The target is a 3-hydroxyisobutyrate dehydrogenase-like NAD-binding domain-containing protein from Synergistales.

Target sequence: MFFIGEEVGMGQSMKAVNQLLFGVQMVAMAEAVVFAEKSGIPPNRVFEVISNCAGCSNVFMSRMPSVIKRDFSTRSTLDIQVKDMNICLQAGEKNQAPLFLTSVAKEIFKLARKDIDPREDSSAVVKFYENLAGVDPEKL

Starting nanobody, numbered sequentially along the chain: EVQLVESGGGQVETGGSLRLSCQASGSLSSFDALAWFRQRPGKEREFVATILVPTGIETYGSSVKGRFTISRDNAKSTVYLQMNSLKPEDTAVYYCYANDDFRASWGQGTQVTVSS

Predicted starting complex, target first:
């Protein structure tokens, strides 16, 4: 047995499920924000409306204000997201669980950290999407 | 498990003020976001205000901006919503909300009634 700690309120496997959702939802949030920006909708408007919709999540609530303010001081880094996605993918391979979205999220975080300081908050992944789409958030 | 308990609701006339409080059973510093939502009669729940714990970034719903202020007192583990220039359309049940990377917590709600 290789478990060398106890995680109060959550088992090792359940923590991995949470981290999978966290990473995938972070990428989904970034993609959705840039989709809205391409339509002329600023991030603060996205936040106000979607915070009351089924598309809202704890990730959305806790990270969209950072996107709005462009303040990516770290709480959970881009590097941590790459590591967490790898942990999930390794477990999925061992257990033969299909992890399509997790695979995509990992590759997006890897690409993002090439051009964005990997010690910034993982919500900085929105900058990767903005660069790809040619969006200047200051012109909204 | 962190519990959130709202207080300070009640009846007030148009133009009046109220301050809502939300007592957390644990330290506020363990959260990422603290927020207030409300549900007006016959309406879906709506966002009112949020403050990010690590950065102090505040965000307000357009219908309350300039009239409501979110704040906190870390020593008392309490989140506040100062509501000024109240209107009848502010009548709602107000809910305290807090989250971190692992969990979200909601309070039970406190009724605010603004009479014309």
């Amino acid at each position: 047995m290789f478990f060398i700690g106890e995680e109060v309120g959550m088992g090792q496997s359940m923590k991995a499920v949470n981290q999978l959702l966290f990473g995938v939802q972070m990428v989904a949030m970034a993609e959705a924000v840039v989709f809205a920006e391409k339509s002329g909708i600023p991030p603060n408007r996205v936040f106000e409306v979607i915070s009351n919709c089924a598309g809202c999540s704890n990730v959305f609530m806790s990270r969209m204000p950072s996107v709005i303010k462009r303040d990516f001081s770290t709480r959970s880094t881009l590097d941590i997201q790459v590591k967490d996605m790898n942990i999930c993918l390794q477990a999925g391979e061992k257990n033969q669980a299909p992890l399509f979205l997790t695979s995509v999220a990992k590759e997006i975080f890897k690409l993002a950290r090439k051009d964005i300081d990997p010690r910034e908050d993982s919500s900085a992944v929105v900058k990767f999407y903005e660069n790809l789409a040619g969006v200047d958030p200051e012109k909204l | 498990e962190v519990q959130l308990v709202e207080s300070g609701g009640g009846q007030v006339e148009t133009g009046g003020s109220l301050r809502l409080s939300c007592q957390a059973s644990g330290s506020l510093s363990s959260f990422d976001a603290l927020a207030w939502f409300r549900q007006r009669p016959g309406k879906e729940r709506e966002f009112v205000a949020t403050i990010l714990v690590p950065t102090g970034i505040e965000t307000y719903g357009s219908s309350v901006k300039g009239r409501f202020t979110i704040s906190r007192d870390n020593a008392k583990s309490t989140v506040y919503l100062q509501m000024n220039s109240l209107k009848p359309e502010d009548t709602a049940v107000y809910y305290c909300y807090a989250n971190d990377d692992f969990r979200a917590s909601w309070g039970q709600g406190t009724q605010v009634t603004v009479s014309s």

All structures and binding effects described here are computed, not measured.

T55H moves predicted binding downward. In the binder's CDR2, T55 only grazes target D71 and S73. The histidine mutant yields no reliable pose, so its contacts cannot explain the loss, though a rigid ring may fit poorly beside this target loop.

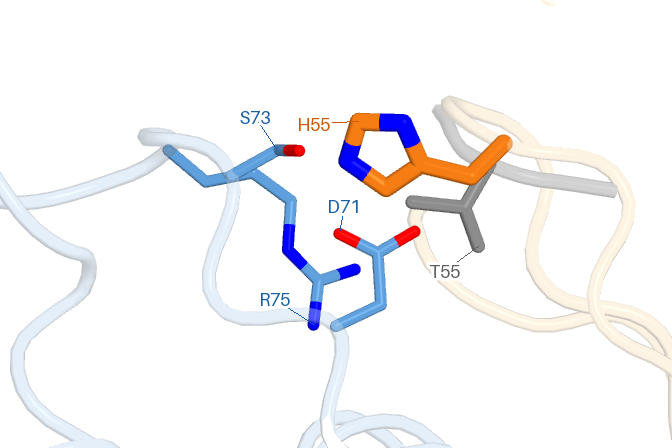
T55H near target D71, S73 and R75, with the old side chain gray, the new one orange and target residues blue. Here and below, any dashes link polar atoms that lie close in one sampled model; a bond that most other predictions lack is treated as absent in the text.

With F102W, the binder is predicted to bind better. In CDR3, F102 brushes target M10, K15 and N18, whereas tryptophan packs against K15 and N18. The larger ring probably reaches surface that phenylalanine cannot cover, including the hydrocarbon stem of the lysine. This mutant becomes the parent sequence, the design on which further substitutions are made.

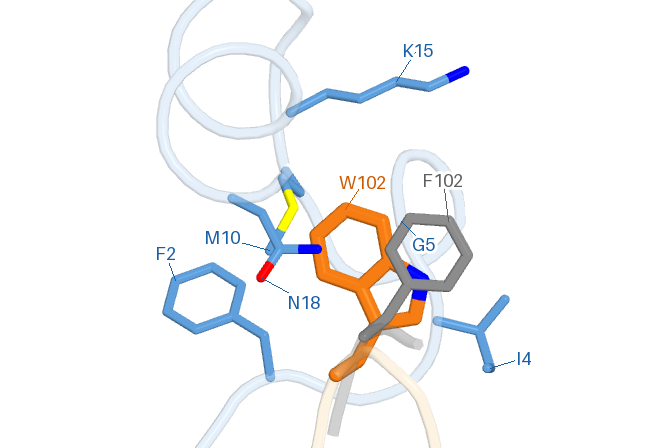
F102W with target M10, K15 and N18.

Benchmarked against the parent sequence, the T55N mutant ranks higher for predicted binding. Threonine scarcely reaches target S73, but asparagine hydrogen-bonds to target S66 and rests against D71. A compact amide, able to donate and accept hydrogen bonds, seems well suited to this polar patch. Binder F47 also gains packing against target S51 and M61. T55N is kept.

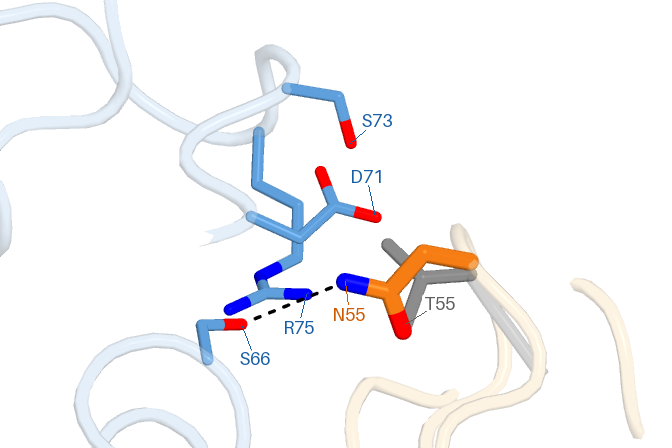
T55N with target S66, D71 and S73.

For P54L, D101E and A104S together, predicted binding stays about level. In CDR2, position 54 trades packing on target R75 for T74. In CDR3, E101 retains the backbone hydrogen bond to target N18 and the packing on F22, but lacks the aspartate's salt bridge to R63. Position 104 still only skims target N58. Binder R103 gains a backbone bond to target N58 while binder N55 loses its bond to S66, so gains and losses may cancel. None is kept.

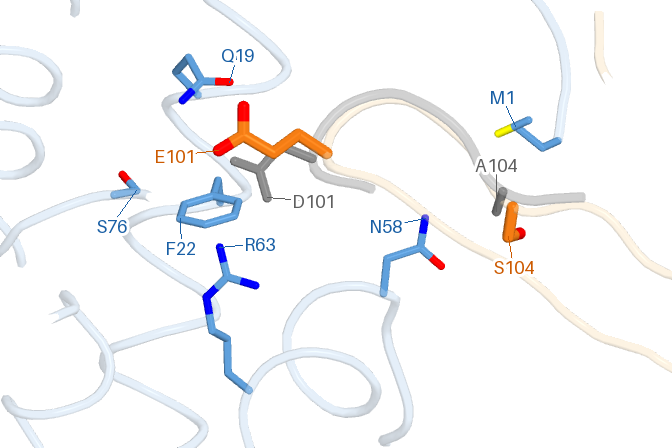
D101E and A104S with target F22, N58 and R63.

After D32Y, Y97M and W102H, predicted binding is greatly reduced. In the parent sequence, D32 in CDR1 forms a salt bridge with target R63, Y97 in CDR3 hydrogen-bonds to target N58 and packs on M61, and W102 covers target F2, M14, K15 and N18. The mutant cannot be placed with confidence. Disturbing these anchors together may be too much, but no single substitution can be blamed, and all are dropped.

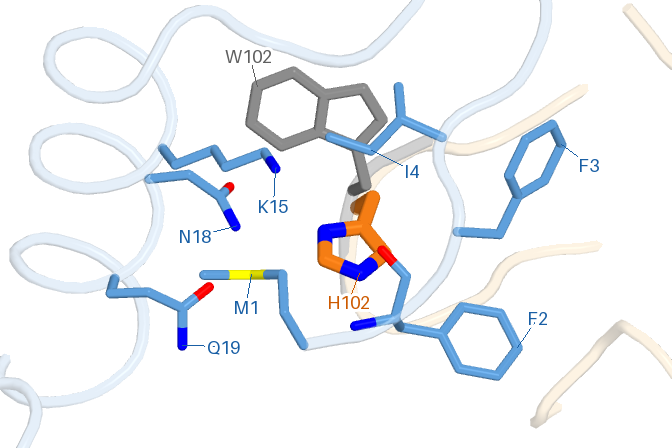
W102H with target F2, K15 and N18.

The predicted effect of Y97K, judged against the parent sequence, is a reduction in binding. Lysine loses the hydrogen bond to target N58 and hardly meets M61. A flexible, charged chain is probably a poor replacement for a ring lying against methionine. Despite some new contacts elsewhere, binder D32 loses its salt bridge and binder F47 loses its hold on target N52 and M61. Y97 stays.

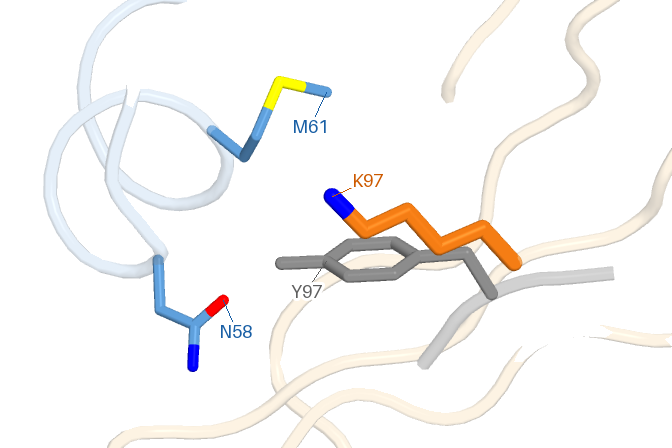
Y97K with target N58 and M61.

Y97T with A104G sends predicted binding downward. Neither new residue keeps a steady contact, and binder F37 loses its packing on target M61 while binder N99 loses its bond to the backbone of target N58. Threonine is likely too short to fill the tyrosine's place, although glycine could also loosen CDR3. Both are discarded.

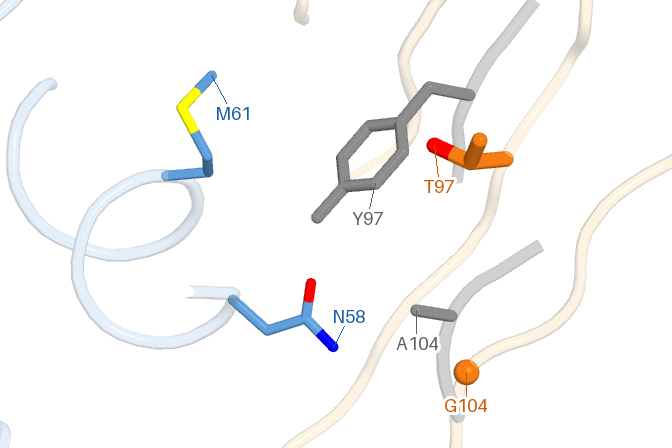
Y97T and A104G with target N58 and M61.

As for L52S, N55L and R103L, the binder is expected to bind much worse. In CDR2, serine gives up the leucine's packing on target S62, P65 and S66 and merely brushes R75. L55 lies against target D71 and S73, but its side chain cannot hydrogen-bond to S66. L103 loses the arginine's contact with target F2. The losses in CDR2 are a plausible cause, though the effects are not separated. The parent sequence stands.

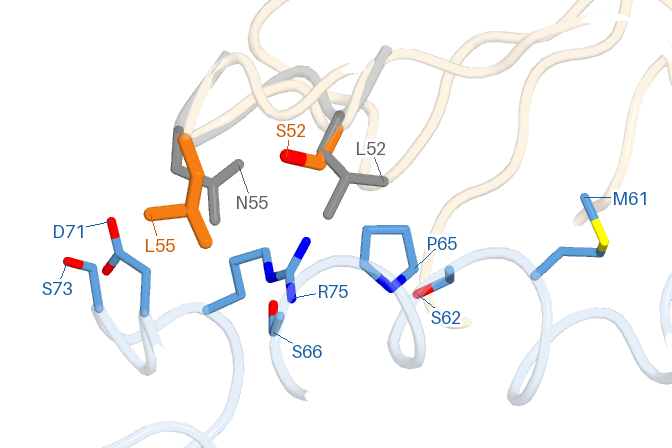
N55L and L52S with target S62, P65, S66 and D71.

Compared with the parent sequence, the P54F mutant ranks about equally for predicted binding. The ring packs on target S73 and T74, where proline meets R75. Binder N55 gains a bond to target S73, but binder F47 loses contact with target S51, N52 and M61. This looks like an exchange of contacts without net benefit, and it is not adopted.

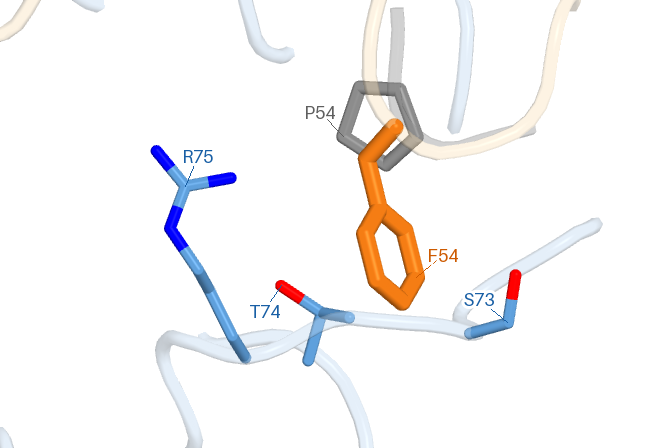
P54F with target S73, T74 and R75.

For L52V, predicted binding deteriorates. Leucine spans target S62, P65 and S66, while valine reaches only P65. Both are hydrophobic, so the loss suggests that this position needs the leucine's reach as well as its nonpolar character. L52 stays.

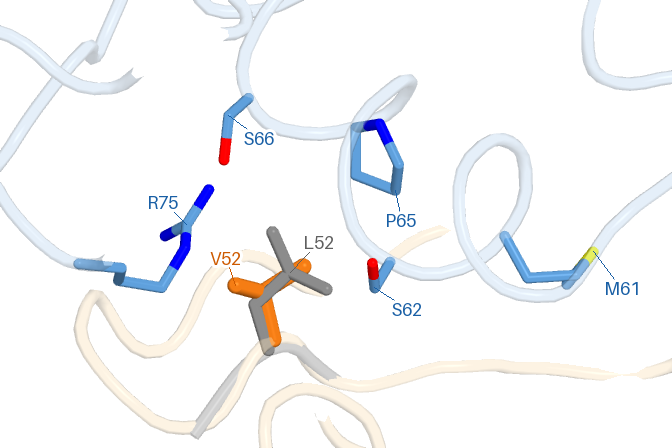
L52V with target S62, P65 and S66.

After D100N and D101E, modelled binding is essentially unchanged. Position 100 in CDR3 makes no steady contact with either side chain. E101 again keeps target N18 and F22 while giving up the salt bridge to R63, and binder N55 loses its bond to target S66. That salt bridge therefore appears dispensable here. The pair is not carried forward.

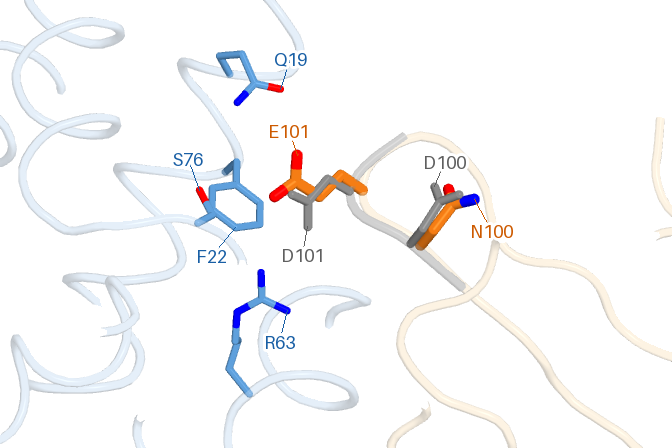
D101E and D100N with target F22 and R63.

The predicted effect of P54F, D101E and R103Y is an improvement in binding. F54 packs along target S73, T74 and R75, extending the proline's contact. E101 keeps only its backbone bond to target N18, and Y103 lightly touches target M1, F2 and N58, where arginine packs on F2. Binder N55 switches its bond from target S66 to S73. With several contacts lost, the interface does not clearly explain the gain. R103Y is the only substitution not seen in a neutral mutant, but it is never tested alone. All three enter the parent sequence.

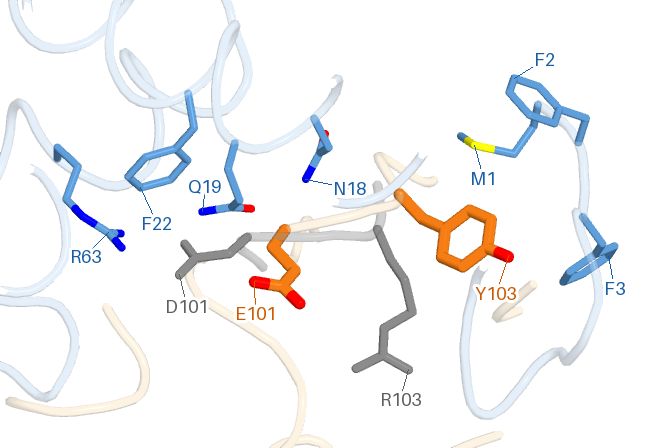
D101E and R103Y with target F2, N18, F22 and R63.

I57V with A104N shifts predicted binding upward. In CDR2, valine preserves the isoleucine's packing on target P65, K69 and D71. N104 forms a hydrogen bond with target N58, which alanine barely reaches. Binder N55 now bonds to target S66 and the D71 backbone instead of S73, and binder F54 moves from target S73 and T74 toward R63. The added polar contacts could account for the gain, though neither substitution is isolated. Both are kept.

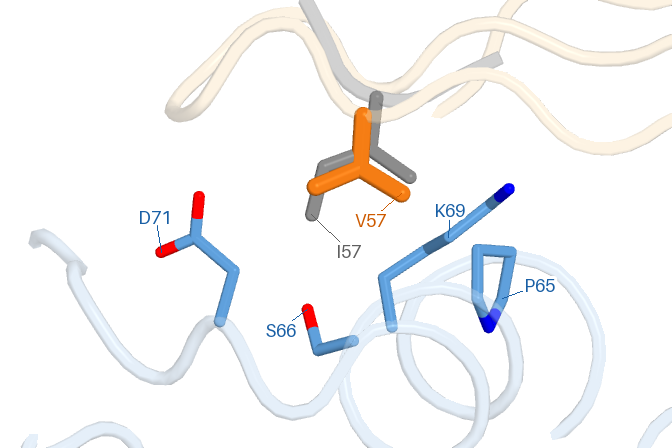
I57V with target P65, K69 and D71.

With F31L and D100N, the binder is predicted to bind better. In CDR1, L31 loses the backbone hydrogen bond that F31 makes to target R75. Position 100, which by now bonds to target N58 through its backbone, keeps that bond as asparagine. Framework residue R45 of the binder gains a hydrogen bond to target N52. The local contacts do not explain the improvement, so the effect may be indirect. Both substitutions are carried forward.

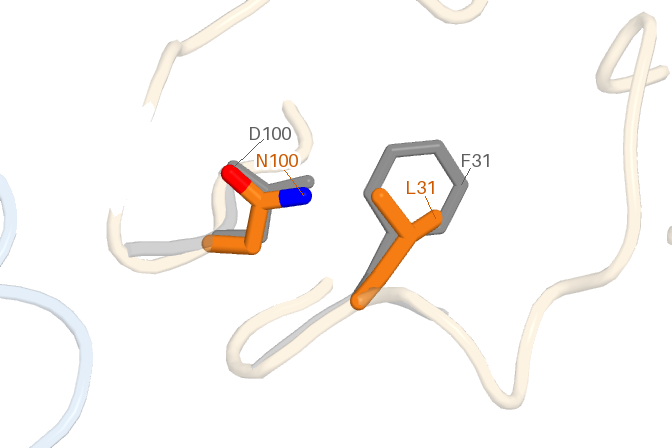
D100N and F31L, with no target residue near enough to be drawn.

Set against the parent sequence, the N99Y and N100S mutant ranks far lower for predicted binding. N99 packs on target N58 and hydrogen-bonds to its backbone, whereas tyrosine lies against target M61 and S62. S100 loses its own bond to target N58, and binder R45 loses its bonds to target N52. The new packing apparently cannot replace this polar network, and the bulky ring may displace the loop. Neither substitution is retained.

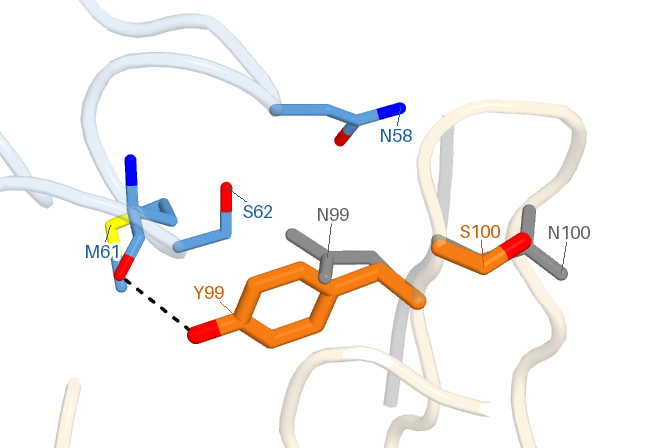
N99Y and N100S with target N58, M61 and S62.

For S29V and Y103F, predicted binding remains about the same. Position 29 in CDR1 only grazes target R75 with either residue. Position 103 now bonds to target N58 through its backbone, which phenylalanine does equally well, so the tyrosine hydroxyl seems unnecessary. Binder R45 loses a bond to target N52. The parent sequence is unchanged.

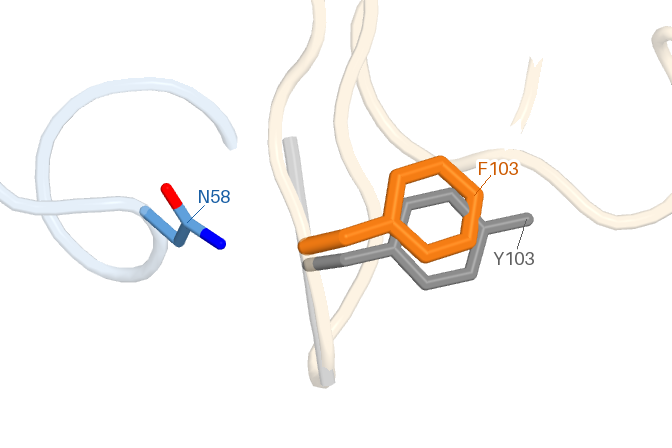
Y103F with target N58.

After N55K, V57W and Y97L, predicted binding drops sharply. These substitutions replace the amide that bonds to target S66 and D71, the small side chain against target P65, K69 and D71, and the ring on target M61. No dependable pose emerges, so crowding in CDR2 and the loss of the tyrosine are only possible explanations. All are discarded.

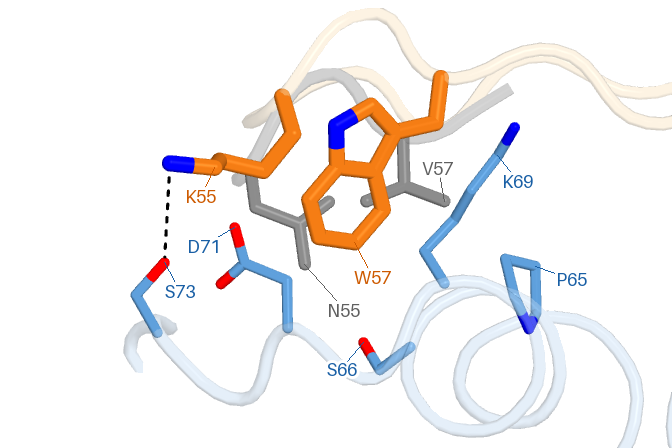
V57W and N55K with target P65, S66, K69 and D71.

The best design overall carries F31L, P54F, T55N, I57V, D100N, D101E, F102W, R103Y and A104N. It ranks far above the starting nanobody for predicted binding, and its interface is modelled with confidence.

Final sequence: EVQLVESGGGQVETGGSLRLSCQASGSLSSLDALAWFRQRPGKEREFVATILVFNGVETYGSSVKGRFTISRDNAKSTVYLQMNSLKPEDTAVYYCYANNEWYNSWGQGTQVTVSS

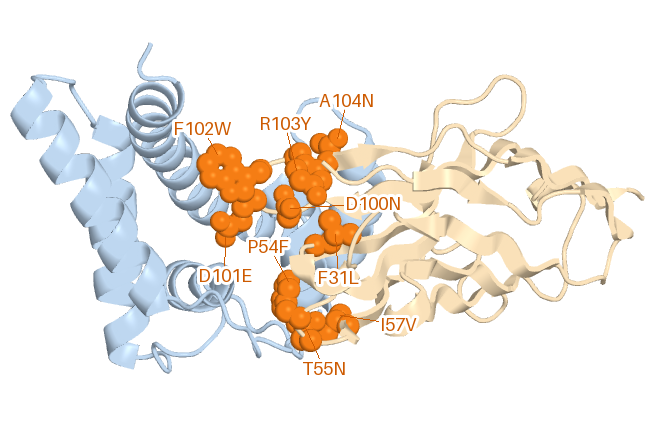
The final complex, with the target pale blue, the binder pale orange and side chains that differ from the start as orange spheres.

Against this target, the predictions favor a binder that combines nonpolar packing around target M61 and P65 with hydrogen bonds around target N58. In CDR3, that means tyrosine at 97 against M61, tryptophan at 102 against K15 and N18, and compact amides at 99 and 104 for N58, supported by the backbone of 100 and 103. The evidence for those amides comes only from combined substitutions. In CDR2, the predictions favor leucine at 52 against target S62 and P65, asparagine at 55 for target S66 and D71, and a modest aliphatic side chain at 57. The framework also contributes, with binder F37 on target S51 and M61, binder R45 on target N52, binder F47 on target F47, and binder S62 on target E48.

Binder positions 29, 54 and 101 appear more tolerant, and a salt bridge to target R63 seems optional. The predictions argue against shortening L52, placing histidine at 55 or replacing Y97, since every mutant lacking that tyrosine ranks lower. Bulky rings at 57 and 99 also warrant caution, although each is tested only alongside other substitutions.